Q: The target is a DUF3168 domain-containing protein from Pseudacidovorax.

Target sequence: MSIVATITSTLSGLVPAPGAEPSHRCYADVMPESSKAPAVPAIVFQRVGGGSIVLLEQEMPDLRNARIQITSWATTRLLAEQLADRVEEAMRLSPDLQATPLGEPIDRYDSDTKLRGSTQDFSVWLPR

Starting minibinder: NIYTDEIIFLLSFLKSDLAGHPEMQAMLEELMESIGSMSAKEIKKAARKAIKEVKEFAKENGIKLKYSMDDYEDDLEELFEKLQ

Backbone model:
Amino acid sequence: MSIVATITSTLSGLVPAPGAEPSHRCYADVMPESSKAPAVPAIVFQRVGGGSIVLLEQEMPDLRNARIQITSWATTRLLAEQLADRVEEAMRLSPDLQATPLGEPIDRYDSDTKLRGSTQDFSVWLPR
Amino acid sequence: NIYTDEIIFLLSFLKSDLAGHPEMQAMLEELMESIGSMSAKEIKKAARKAIKEVKEFAKENGIKLKYSMDDYEDDLEELFEKLQ
Repeated sequence: MSIVATITSTLSGLVPAPGAEPSHRCYADVMPESSKAPAVPAIVFQRVGGGSIVLLEQEMPDLRNARIQITSWATTRLLAEQLADRVEEAMRLSPDLQATPLGEPIDRYDSDTKLRGSTQDFSVWLPR
Repeated sequence: NIYTDEIIFLLSFLKSDLAGHPEMQAMLEELMESIGSMSAKEIKKAARKAIKEVKEFAKENGIKLKYSMDDYEDDLEELFEKLQ
């Protein structure tokens, strides 16, 4: 399973969108554009890096490292923080990601949408 | 309506803060399940009543929540301004 699919499956249950396709608001890279206020709560994640591993025999390592930036978006600061707390818990408890948070969340504000965000980075390890 | 999803999420988080208190959790779960069939006026009234009940229960039983009940109430009222 790809890293994108694994993270989506880990987090999508936190942001259900009943009756929609897909039935959740967990997005890779960008939130969908809309002519109306963005639908929230929502999670956006993107790969922003990762460590490379070089073995002495030039063999491929069993695991890949990725740095994943995850932003939890909501109408209020409290909801963004609550969602981010659930994101951290889901990432930490996932057996598939071996995720470690790389710091506390930082606050974000999007002036165009007036949404509050909470951004946190994770180091994840996935089978190659 | 997209704002009802955030009200449901807020109630879900409050419910998880009340671990060990099944009567309050059941009351919140019942509200969450019924919101989809309510008008905006009904949602506002029911959610305000639920928050008041939790606030009184938490005070009477010395329950510490991750966020204060005033914080939950303020957020709920901000969401209500957007609910139609």

A: All structures and binding outcomes here come from computation, not from experimental measurement.

Q: What is the predicted consequence of the binder swaps Glu6Phe/Leu79Asp for target engagement?

A: Probably far weaker engagement, with no reliable bound structure. Glu6, in the binder's first helix, hydrogen-bonds to target Thr75 and its backbone and lies against target Val40 and Leu79. The binder's own Leu79, in its fourth helix, rests on target Thr75 and Leu79. Phenylalanine cannot make those hydrogen bonds, and aspartate puts charge on a greasy patch, so either could be responsible.

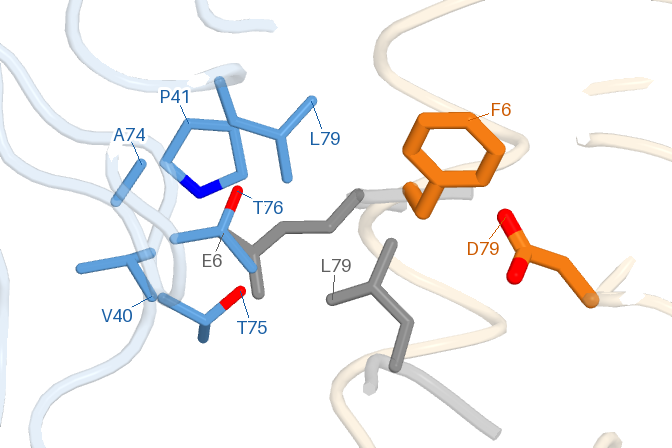
Glu6Phe/Leu79Asp near target Val40, Thr75 and Leu79, with old side chains gray, new ones orange and target residues blue. The close-ups each come from a single predicted structure, whose polar contacts are dashed; the text goes by what most predictions agree on, which may be fewer bonds.

Q: Is the Lys66Asn variant predicted to bind less well than the running best?

A: Yes, much weaker binding is predicted. Lys66, in a binder loop, forms a salt bridge with target Asp85. Asparagine is shorter and neutral, but the complex is too uncertain to show whether the missing bridge is the cause.

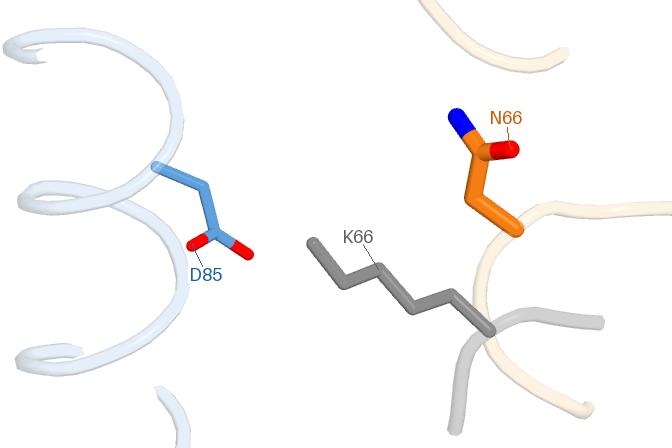
Lys66Asn beside target Asp85.

Q: Is binding impaired by Tyr72Ile?

A: No, it is predicted to be preserved. Tyr72, in the binder's fourth helix, only grazes target Leu78 and Gln82, and isoleucine just brushes Leu78. The ring seems to contribute little at this stage. The starting design remains the running best.

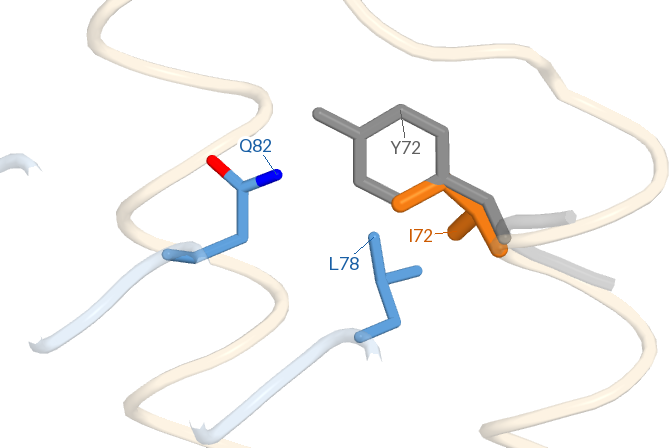
Tyr72Ile near target Leu78 and Gln82.

Q: Consider Glu78Trp. Does it raise, lower or preserve binding?

A: It lowers predicted binding. Glu78, in the binder's fourth helix, leans on target Thr76, and tryptophan reaches target Thr75 as well. However, binder Leu79 and Lys82 leave that Thr75, and binder Phe9 leaves target Arg86. The bulky ring may gain its contact at its neighbours' expense.

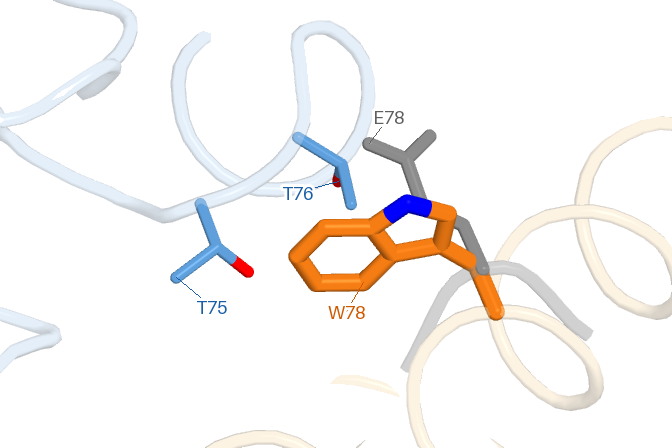
Glu78Trp by target Thr75 and Thr76.

Q: Does Glu6Phe alone strengthen the binder's hold?

A: No, predicted binding gets far weaker, again without a trustworthy placement. This swap therefore does great damage even with binder Leu79 intact. The target's Thr75 loop probably needs a hydrogen-bond acceptor here, which a phenyl ring cannot replace.

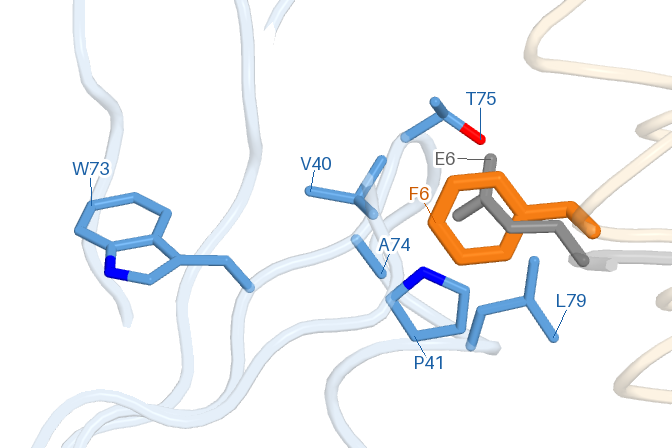
Glu6Phe among target Val40, Pro41, Thr75 and Leu79.

Q: Is Tyr67Phe/Lys82Pro worse at binding than the running best?

A: Yes, it is predicted to be worse. At binder loop position 67, phenylalanine keeps tyrosine's packing against target Leu78 and Gln82. Proline gives up binder Lys82's contact with target Thr75 and may disturb the end of the fourth helix. Despite some new contacts, side-chain links to target Thr76, Asp85 and Arg86 are lost. Neither swap can be singled out.

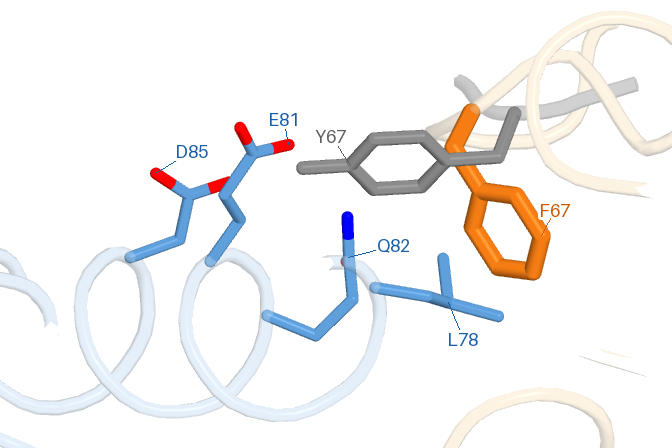
Tyr67Phe near target Leu78, Gln82 and Asp85.

Q: What should Phe9His do to target engagement?

A: Probably weaken it. Phe9, in the binder's first helix, nestles between target Pro41 and the helix bearing Leu79, Gln82, Leu83 and Arg86. Histidine touches only target Pro16 and Pro41. A smaller, more polar ring seems a poor match for this largely hydrophobic pocket.

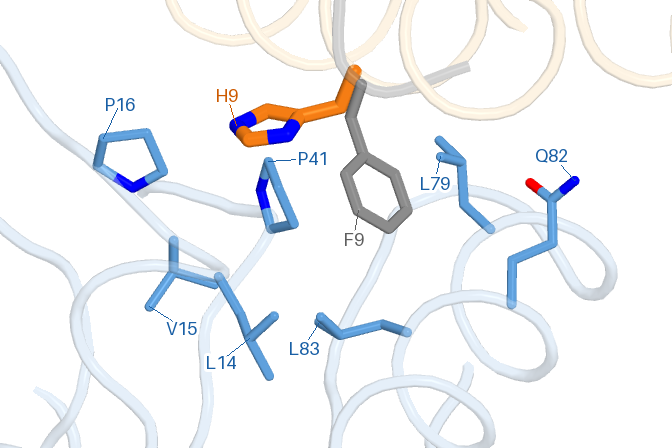
Phe9His among target Pro16, Pro41, Leu79 and Leu83.

Q: Is the Tyr67Met variant expected to bind less well than the running best?

A: Yes, weaker binding is expected. Tyrosine covers target Leu78 and Gln82, whereas methionine finds no lasting contact, and the neighbouring salt bridge from binder Lys66 to target Asp85 disappears. A rigid, flat ring may seat this loop better than a flexible chain.

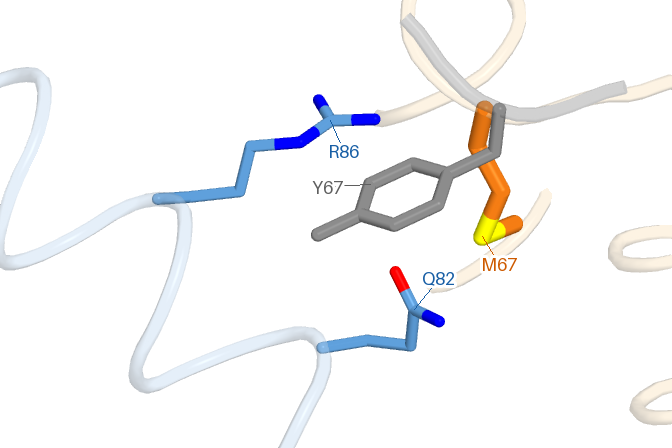
Tyr67Met near target Gln82 and Arg86, with the old binder laid onto the new pose.

Q: Is binding impaired by Asp75Thr?

A: Not at all; it is predicted to be enhanced. Asp75, in the binder's fourth helix, hydrogen-bonds to target Thr76 and touches Thr76 and Leu78. Threonine loses the bond but keeps the packing and extends it to target Leu79. A neutral side chain with a methyl group plausibly suits these leucines better than a carboxylate. This candidate becomes the running best.

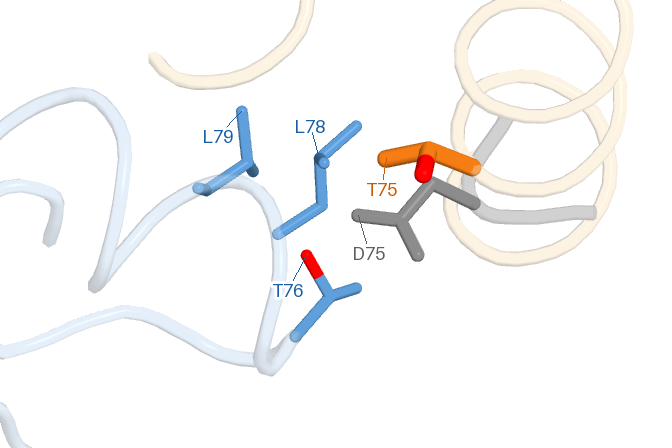
Asp75Thr against target Thr76, Leu78 and Leu79.

Q: Consider Glu33Gln. Does it raise, lower or preserve binding?

A: It preserves predicted binding. Neither side chain at this spot in the binder's second helix stays in touch with the target, so removing the charge probably matters little. The swap is not kept.

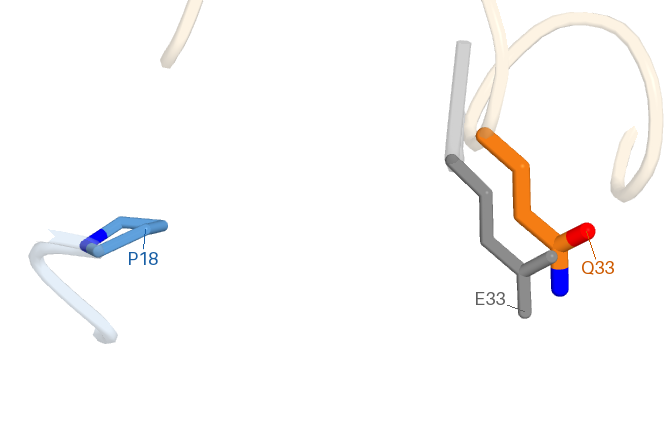
Glu33Gln, shown with target Pro18.

Q: Does Phe9Tyr strengthen the binder's hold?

A: No, binding is expected to get weaker. Tyrosine retains the contacts with target Pro41, Leu79, Gln82 and Leu83, reaches Arg86, and hydrogen-bonds to the backbone of Gln82 and Leu83. Those gains do not explain the decline. Perhaps burying a hydroxyl costs more than its bonds repay.

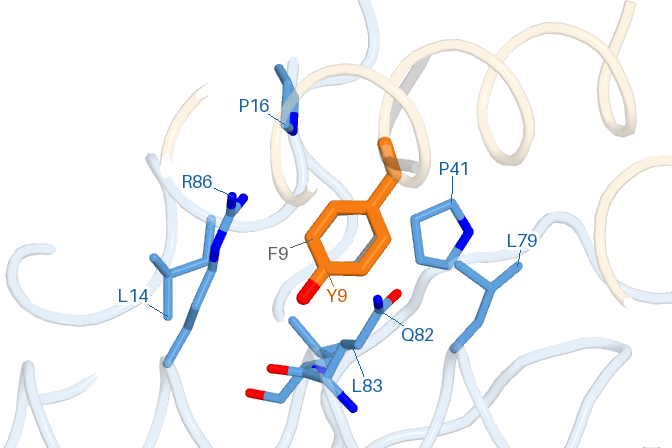
Phe9Tyr among target Pro41, Gln82, Leu83 and Arg86.

Q: Is Lys66Arg worse at binding than the running best?

A: No, it is predicted to be better, and it is carried forward. Arginine drops the salt bridge to target Asp85 and makes no stable target contact, while binder Tyr72 gains a hydrogen bond to target Gln82. The benefit may be indirect, through the shape of the loop. It also suggests that losing the bridge is not enough to explain the asparagine result.

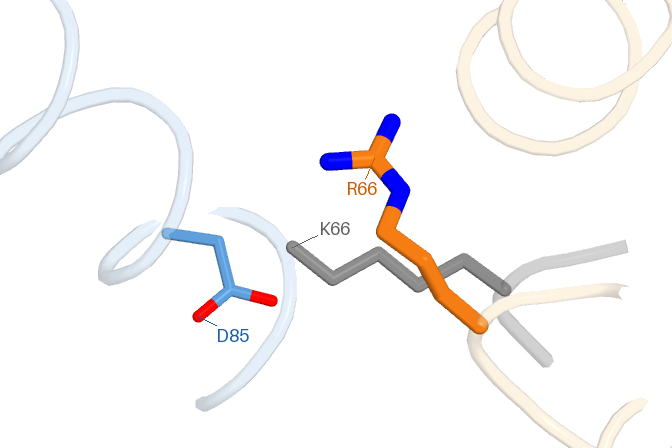
Lys66Arg near target Asp85.

Q: What is the likely consequence of Ser16Glu/Lys44Arg for target engagement?

A: Probably stronger engagement. Ser16, in the binder's first helix, scarcely reaches target Arg86, whereas the longer, negative glutamate forms a salt bridge with it. Position 44, in the binder's third helix, stays off the target with either residue. The bridge is a plausible explanation, although neither swap is tried alone. Both join the running best.

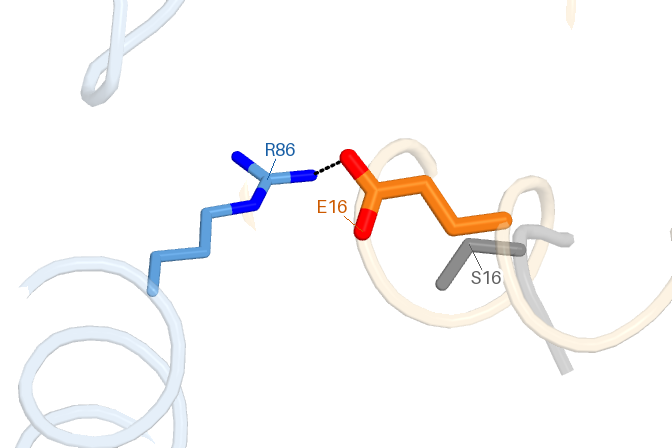
Ser16Glu beside target Arg86.

Q: Is the Glu6Asp/Ser12His variant predicted to bind less well than the running best?

A: Yes, far weaker binding is predicted. Aspartate keeps the hydrogen bonds to target Thr75 but no longer touches target Val40. Histidine loses those that Ser12, in the same binder helix, makes with target Arg86. Binder Phe9 also shifts from target Leu79, Gln82 and Leu83 toward Val15 and Pro16. The shorter acid, the bulkier ring or both may unseat the helix.

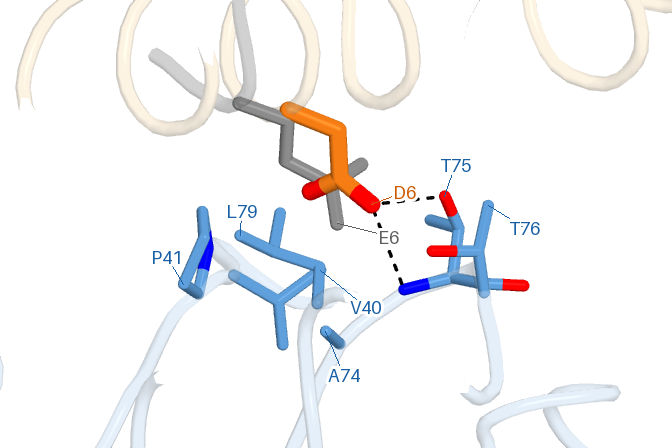
Glu6Asp near target Val40, Pro41 and Thr75.

Q: Is binding impaired by Phe9Leu?

A: Yes, severely, in the prediction. Leucine holds on to target Pro41 and Leu79 but loses Gln82, Leu83 and Arg86. Binder Phe13 picks up target Leu79 and Leu83, evidently without compensating. Alongside histidine and tyrosine, this suggests that the pocket favors a full-sized, nonpolar ring.

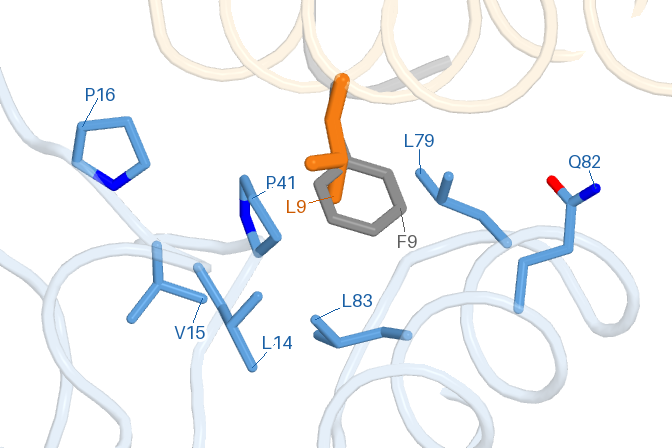
Phe9Leu among target Pro41, Leu79, Gln82 and Leu83.

Q: Consider Glu6Asp/Lys82Arg. Does it raise, lower or preserve binding?

A: It lowers predicted binding sharply. Aspartate still hydrogen-bonds to target Thr75, but loses the bond to its backbone and the packing on target Val40 and Pro41. Arginine bonds to that backbone and, like the lysine before it, sits near the target's positive Arg116. Both Glu6Asp candidates fare badly, hinting that glutamate's length matters, though each carries a second swap.

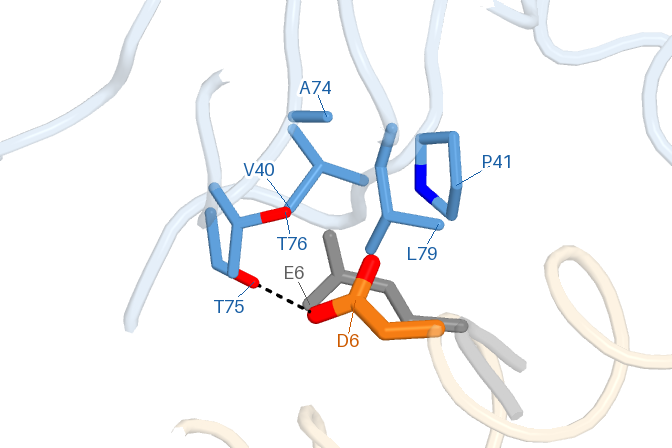
Glu6Asp by target Val40, Pro41, Thr75 and Leu79.

Q: Does Asp5Glu strengthen the binder's hold?

A: No, modelled binding gets weaker. Asp5, in the binder's first helix, forms a salt bridge with target Arg25. Glutamate keeps it and adds a hydrogen bond to target His24, so the contacts leave the drop unexplained. The longer chain may be costlier to hold still.

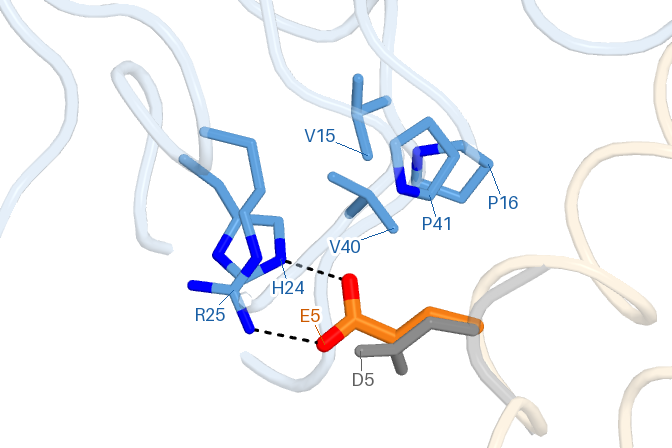
Asp5Glu near target His24 and Arg25.

Q: Is Glu6Leu worse at binding than the running best?

A: Yes, it is predicted to be far worse, and no dependable complex emerges. Leucine could in principle match glutamate's packing on target Val40, Pro41 and Leu79, but not its hydrogen bonds to target Thr75. As with phenylalanine, a purely hydrophobic side chain appears inadequate.

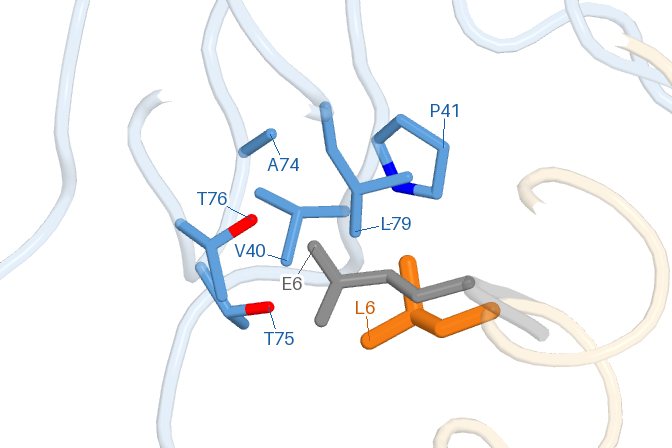
Glu6Leu among target Val40, Pro41, Thr75 and Leu79.

Q: What should Tyr67Phe/Asp71Gly do to target engagement?

A: Probably weaken it greatly. In the running best, Tyr67 hydrogen-bonds to target Asp85. Phenylalanine cannot, though it still covers target Leu78 and Gln82 and adds Glu81. Glycine removes most of binder Asp71's contact with target Leu78 and may loosen the fourth helix, whose Leu79 and Lys82 lose hold of target Thr75. The two effects cannot be separated.

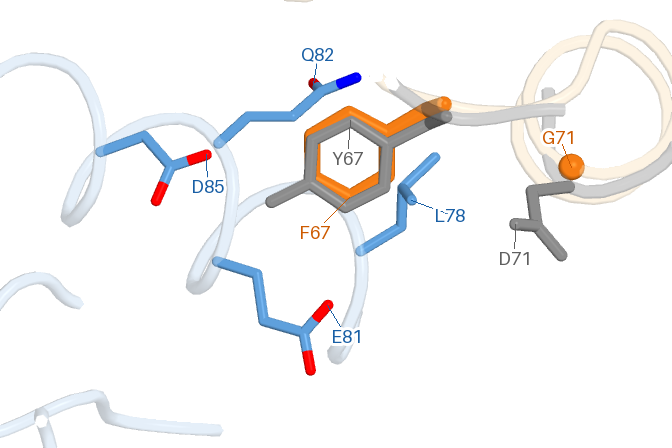
Tyr67Phe/Asp71Gly near target Leu78, Glu81, Gln82 and Asp85.

Q: Which design is best overall?

A: The one carrying Ser16Glu/Lys44Arg/Lys66Arg/Asp75Thr. It is predicted to bind far better than the start, with a confidently modelled interface.

Its sequence is: NIYTDEIIFLLSFLKEDLAGHPEMQAMLEELMESIGSMSAKEIRKAARKAIKEVKEFAKENGIKLRYSMDDYEDTLEELFEKLQ

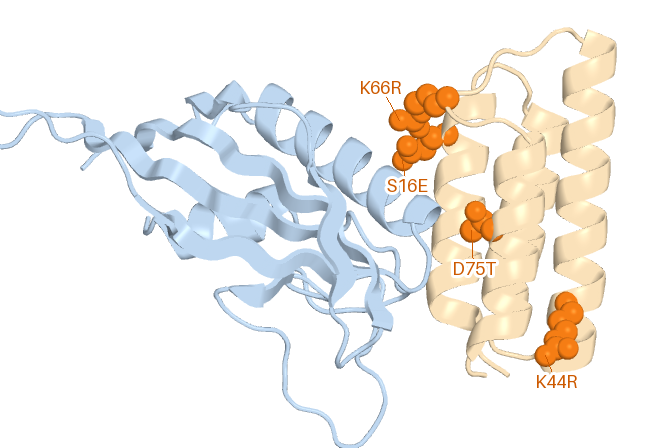
The final complex, with the target pale blue, the binder pale orange and side chains that differ from the start as orange spheres.

Q: What does this target want from a binder?

A: The predictions favor two anchors on the binder's first helix: glutamate at 6, bonding to target Thr75 while reaching Val40 and Pro41, and phenylalanine at 9, filling the pocket by target Leu79 and Leu83. Around them, binder Asp5 pairs with target Arg25, and binder Ser12, Phe13 and Glu16 engage target Arg86.

Elsewhere on the binder, they favor tyrosine at 67 over target Leu78 and Gln82, a small neutral threonine at 75 against the target's leucines, and arginine at 66, probably for indirect reasons. Binder Leu79 adds nonpolar packing by target Thr75 and Leu79.

They disfavor hydrophobic replacements at binder position 6, smaller or more polar ones at 9, glutamate at 5, asparagine at 66, methionine at 67 and tryptophan at 78. Aspartate at 6 and proline or glycine in the fourth helix also look risky, though they appear only in paired swaps. Extra hydrogen bonds alone do not ensure better predicted binding; the fit of each side chain seems to matter more.